# Side-chain changes in a minibinder for a deazaflavin-dependent oxidoreductase

The target is a deazaflavin-dependent oxidoreductase of the nitroreductase family, from the Terrabacteria group. Its site combines a largely hydrophobic N-terminal helix with neighbouring strands and loops.

Target sequence: MFKLILKVMIPTTVFLYRLTGGVIGGRVQTLPVLLLTTTGRTSGKPRTVPVAYLRDGSTYVIIASYAGLPRHPAWFLNLESHPEATIQVKKRQMQVKAETANPEKKRELWARLMEVAPGYADYQKRTSRDIPIVILHPIDERGEKRSA

The starting binder has 64 residues and two helices: SEDEDEEKLLKEAMKIATKKVKKAVKRAIKRLNEEGVYNPGLRAIAIGTLIHDVMFNVFLLFIQ

Modelled complex:
Amino acid sequence: MFKLILKVMIPTTVFLYRLTGGVIGGRVQTLPVLLLTTTGRTSGKPRTVPVAYLRDGSTYVIIASYAGLPRHPAWFLNLESHPEATIQVKKRQMQVKAETANPEKKRELWARLMEVAPGYADYQKRTSRDIPIVILHPIDERGEKRSA
Amino acid sequence: SEDEDEEKLLKEAMKIATKKVKKAVKRAIKRLNEEGVYNPGLRAIAIGTLIHDVMFNVFLLFIQ
């Protein structure tokens, strides 16, 4: 029953976000929201969800908190399988490559998260799962990260 | 057991969302009246958008 609400709300939010350039659905409390499109690990089809984020320099940082439930959200598993993804930030679409933060980087980013969204600490207390932080690196127009 | 934990959290989230929607809608109607916004279409859009935003804010944690 309640999962059906999420099944309706996700496409509705994605639609409204795209229609309004993020005026609707583009912010949750203290954090801005992006649309993340990943490749479904089983279906191979694009899956789009709204996700709250932080900026870290030129990168976009997202947290696989999933309410502190003991399993990872689907978008994280999709990124593990296929780390290339598309994001929309307000009106701008861009391609990104996902990187799960190592423990040192995670500690740094988690500290910044606590400054702006301390409620995320409750999610970590709720589970023994090590909540991943994912760094989204924009890919330039040529789809390369300045490779040699 | 994981299904039971998620169902409990979703049920709690719905309870919180209902309470917040009721408050937000009441305040929005008062504000629309005070600002002289009487067009039924504009009122429906404003209230519908507000309900969606409140619901999204409560349920985002199950997306992320």

All structures and binding effects here are model predictions, and experiments might show otherwise. Each mutant is made from, and compared with, the best design so far, called the template.

## N57L and I63W

Put simply, N57L with I63W is predicted to make the binder stick less tightly. In the template, Asn57 touches target Val28 and hydrogen-bonds to the Gln29 backbone, while binder Ile63 rests against target Ile10, Val49 and Pro50. The mutant cannot be placed reliably; a lost hydrogen bond or crowding by tryptophan could be responsible.

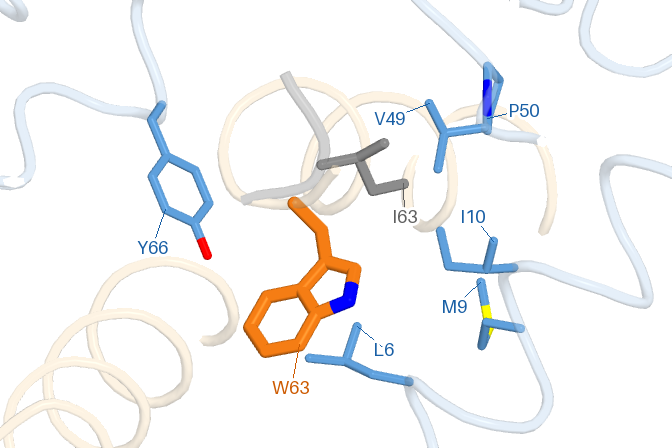
I63W near target Ile10, Val49 and Pro50, with the old side chain gray, the new one orange and target residues blue. These views use one predicted model apiece and draw its polar contacts as dashes; the text follows the consensus of the predictions, so the two can differ.

## L9K and F56Q

For the L9K/F56Q mutant, the computed strength of binding shrinks. Binder Leu9 originally meets target Leu69, and binder Phe56 lies among target Thr13, Gly25, Val28, Val33 and Pro50. Both changes bring polar groups to mostly nonpolar surfaces, though no dependable structure emerges and their effects cannot be separated.

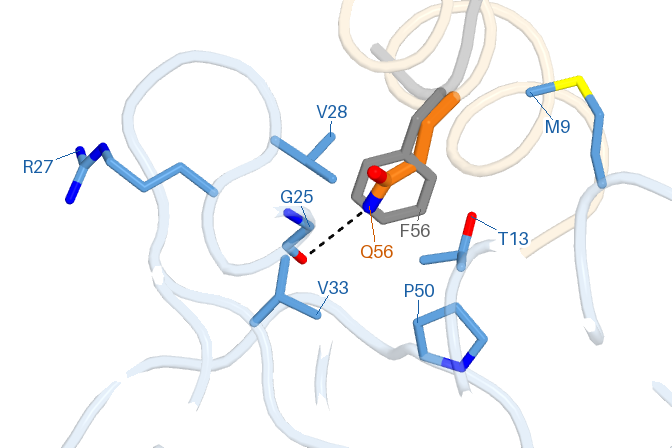
F56Q among target Thr13, Val28, Val33 and Pro50.

## Q64M

There is reason to expect that Q64M weakens binding. The binder's terminal Gln64 touches target Val51 and Ala52, and hydrogen-bonds to target Tyr120 and the backbone of target Ala52, Ile63, Ser65 and Tyr66. Methionine's placement is uncertain, but it lacks the amide that supplies part of this network.

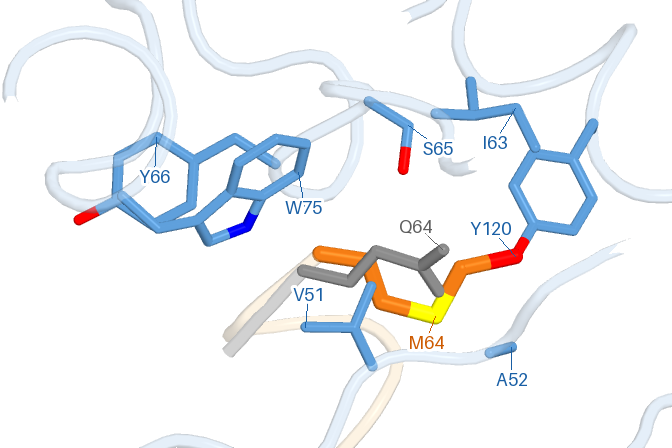
Q64M near target Val51, Ala52 and Tyr120.

## F56T and L60V

The F56T/L60V mutant is predicted to associate less readily than the template. Both original side chains contact target Val28, and both replacements are smaller and β-branched. They may leave this surface poorly covered, although the model cannot settle on a binding arrangement.

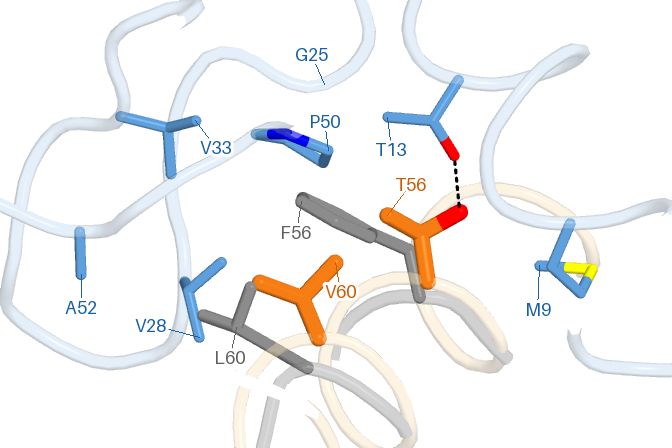
F56T and L60V near target Val28, Val33 and Pro50.

## Q64S

Q64S makes the binder stick less tightly in the model. Serine's contacts are unresolved, but it is probably too short to reach glutamine's partners in the target strands. Taken with methionine, this suggests that both length and polarity matter here.

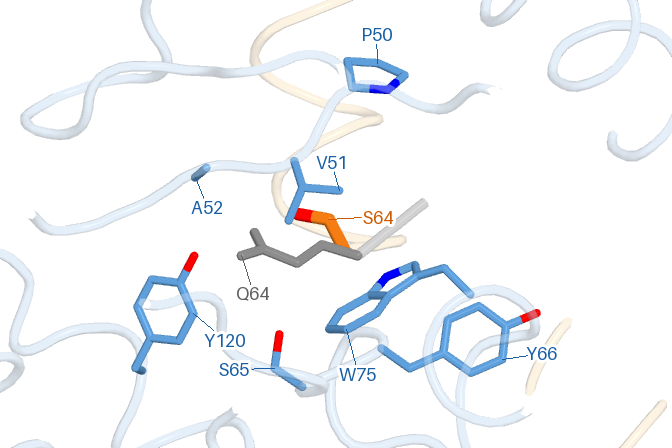
Q64S near target Ala52, Ser65 and Tyr120.

## N57K

For N57K, predicted binding strength falls, and no trustworthy complex results. Lysine, like leucine earlier, removes the short amide that bonds to the backbone of target Gln29. A long, charged side chain may be unable to reproduce that geometry.

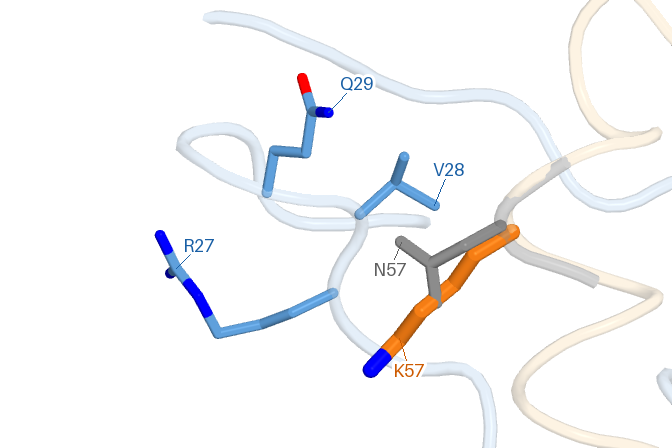
N57K beside target Arg27, Val28 and Gln29.

## K11M and F59M

K11M with F59M is expected to make binding weaker. Binder Lys11 lies against target Phe2, and binder Phe59 against target Leu6 and Met9. The methionines cannot be positioned with confidence, and either might fit this target helix less well.

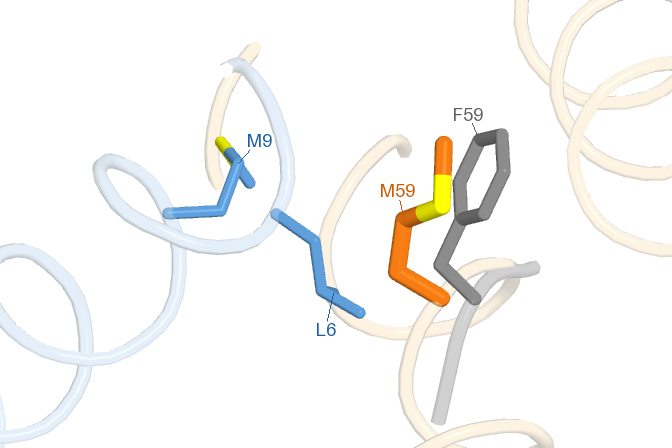
F59M beside target Leu6 and Met9.

## L61V

The L61V mutant is predicted to associate more readily, and it becomes the template. Valine keeps leucine's backbone hydrogen bond with target Ala67 and its packing against Ala67 and Tyr123. Binder Leu10 and Leu60 gain contacts with target Lys3 and Pro50, respectively, while binder Gln64 loses some of its hold on the strands. This mixed exchange does not clearly explain the gain.

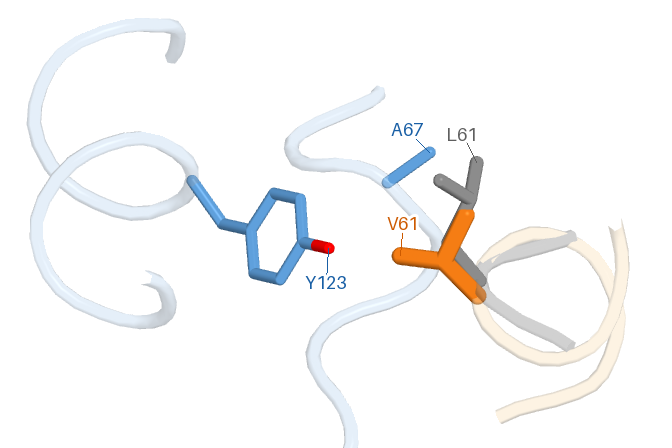
L61V beside target Ala67 and Tyr123.

## E7D

Put simply, E7D is predicted to leave the binder sticking much as before, so Glu7 stays. Both acidic side chains only graze target Met1 and Phe2, and shortening so marginal a contact presumably costs little.

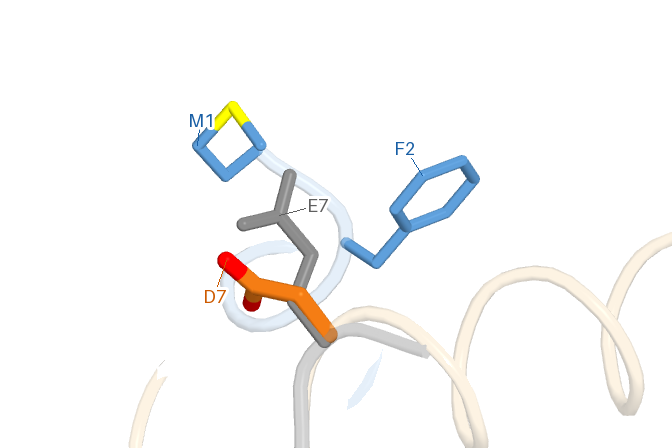
E7D near target Met1 and Phe2.

## D5L and V61P

For the D5L/V61P mutant, computed binding strength grows, and both changes enter the template. Binder Leu5 settles against target Leu69, which aspartate scarcely reached. Binder Pro61 retains the contacts with target Ala67 and Tyr123, including the backbone hydrogen bond, which proline can accept through its carbonyl. Added hydrophobic contact, a stiffer backbone or both could account for the result.

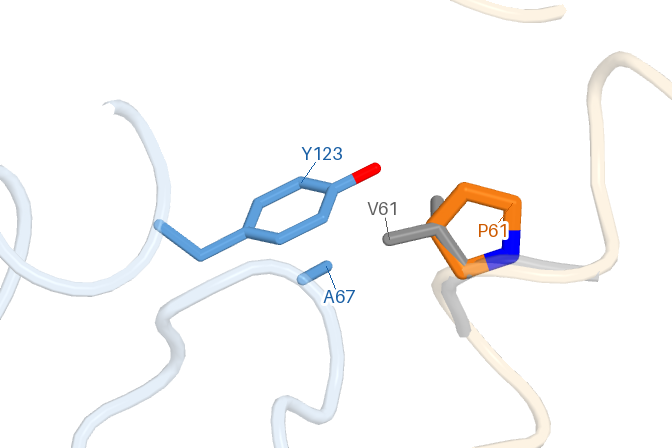
V61P beside target Ala67 and Tyr123.

## L60H

There is reason to expect that L60H strengthens binding, and it is carried forward. Leucine touches target Val28 and Pro50; histidine keeps Val28, reaches Ala52 and hydrogen-bonds to the Pro50 backbone. Its ring seems to suit a spot where nonpolar side chains adjoin an available backbone group.

The binder's tail also adjusts. Its Ile63 backbone bonds to target Trp75, and its Gln64 regains contacts with target Ala52 and Ile63 while giving up bonds to Ser65, Tyr66 and Tyr120.

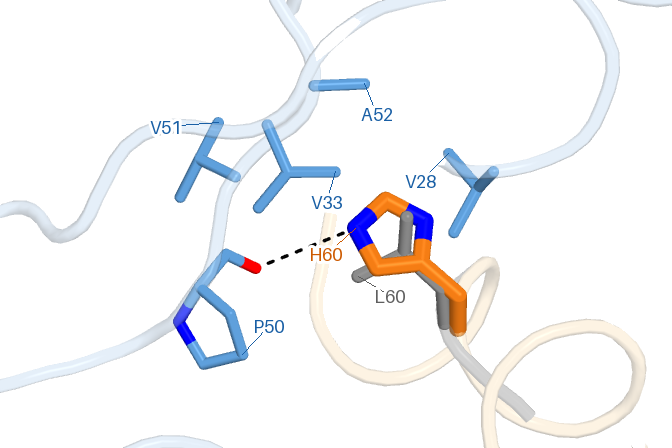
L60H among target Val28, Pro50 and Ala52.

## E2S

The E2S mutant is predicted to associate about as readily as the template, and it is not kept. Serine preserves the contact with target Pro70 and replaces glutamate's salt bridge to Arg71 with a hydrogen bond. That may be an adequate substitute, even though binder Leu9 loses touch with target Leu69.

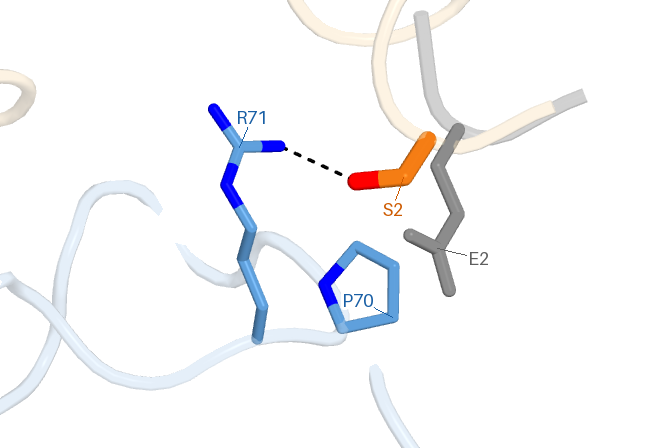
E2S beside target Pro70 and Arg71.

## F62D

In the model, F62D makes the binder stick far less tightly. Binder Phe62 spans target Leu6 and Ala67, linking the helix and loop sides of the site. The mutant has no reliable placement, but trading a large hydrophobic ring for a small, charged group probably removes packing and makes burial costly.

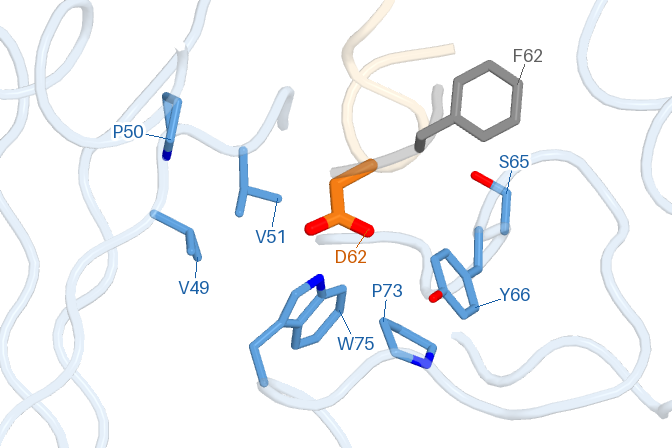
F62D laid onto the template's pose, near target Val51, Ser65, Tyr66 and Trp75.

## E2Q and F62W

For the E2Q/F62W mutant, predicted binding strength shrinks. Binder Gln2 still touches target Pro70 but loses the salt bridge to Arg71 and, unlike serine, forms no hydrogen bond in its place. Binder Trp62 keeps the contacts with target Leu6 and Ala67. Elsewhere, binder Glu6 and Leu9 lose packing against target Lys3 and Leu69, respectively. Either the missing polar link or the bulkier ring could be responsible.

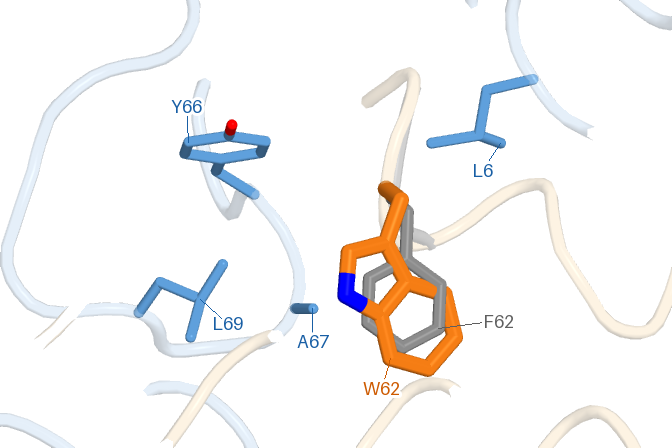
F62W near target Leu6, Ala67 and Leu69.

## F56I and F59W

Weaker binding is expected from F56I with F59W. Binder Ile56 retains target Met9, Thr13 and Val28 but misses Gly25, Val33 and Pro50. Binder Trp59 retains target Ile5 and Leu6 but loses Met9. Shape appears to matter as well as hydrophobicity, although neither change is tested alone.

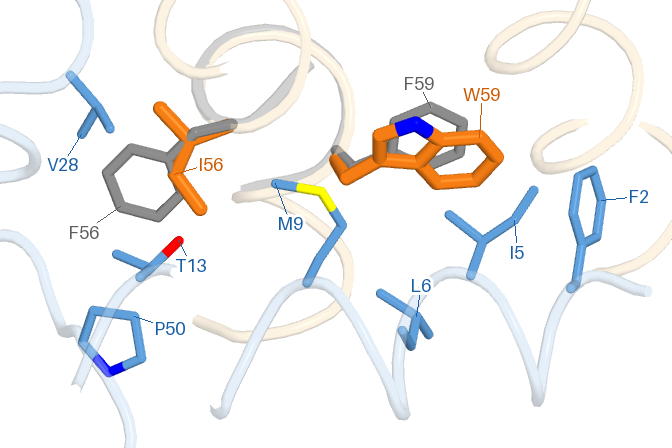
F56I and F59W near target Leu6, Met9, Thr13 and Val28.

## E7S and F56E

The E7S/F56E mutant is predicted to associate less readily than the template. Binder Glu7 rests on target Phe2 in this template, whereas serine makes no lasting contact. Binder Glu56 keeps target Thr13, Gly25 and Val28 but loses Met9, Val33 and Pro50. Binder Phe59 also leaves target Met9, and binder His60 exchanges its bond to target Pro50 for contact with Val51. A charge plausibly suits this nonpolar pocket poorly, though E7S may contribute.

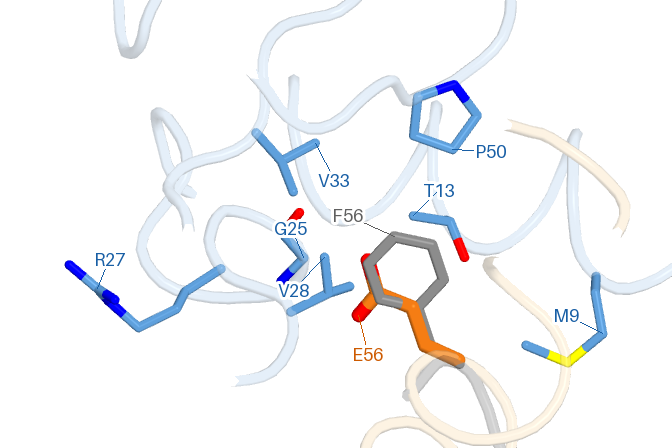
F56E among target Met9, Thr13, Val28 and Pro50.

## L50A

Put simply, L50A leaves modelled binding about where it was, and the template stands. Neither leucine nor alanine at binder position 50 makes sustained contact with the target, and both suit a helix, which probably explains the tolerance.

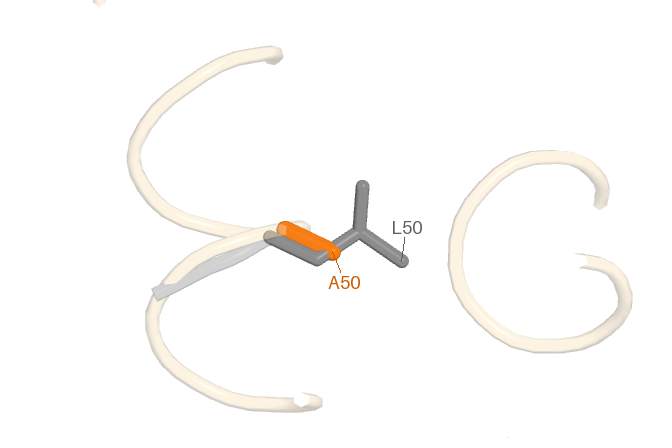
L50A, with no target residue close enough to be drawn.

## The best design

The best design carries D5L, L60H and L61P, the last by way of valine. It is predicted to bind far better than the starting binder, and its interface is modelled with confidence.

Final sequence: SEDELEEKLLKEAMKIATKKVKKAVKRAIKRLNEEGVYNPGLRAIAIGTLIHDVMFNVFHPFIQ

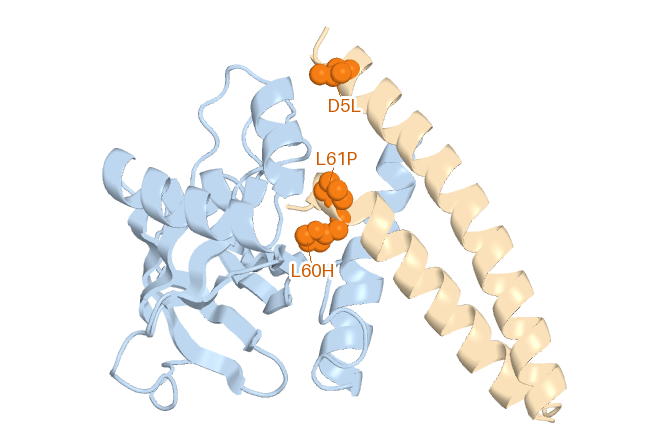
The whole final complex, with the target pale blue, the binder pale orange and side chains that differ from the start as orange spheres.

## What this target wants from a binder

The predictions favor an interface carried by the end of the binder's second helix. Phe56 fills the pocket around target Val28, Val33 and Pro50, while binder Phe59, Phe62 and Ile63 cover the target's hydrophobic N-terminal helix. The evidence is most direct for Phe62, since the others are changed only in pairs.

Around this core, the predictions favor polar side chains that reach the target's backbone: asparagine at binder position 57, histidine at 60 and glutamine at 64. Position 61 prefers a compact residue, with valine ahead of leucine, and proline better still when paired with binder Leu5 against target Leu69. Binder positions 2, 7 and 50 tolerate serine, aspartate and alanine, respectively.

The predictions argue most strongly against aspartate at binder position 62. They also discourage removing the amides at 57 and 64 and, less certainly, placing smaller or polar residues at 56 or tryptophan at 59, 62 or 63.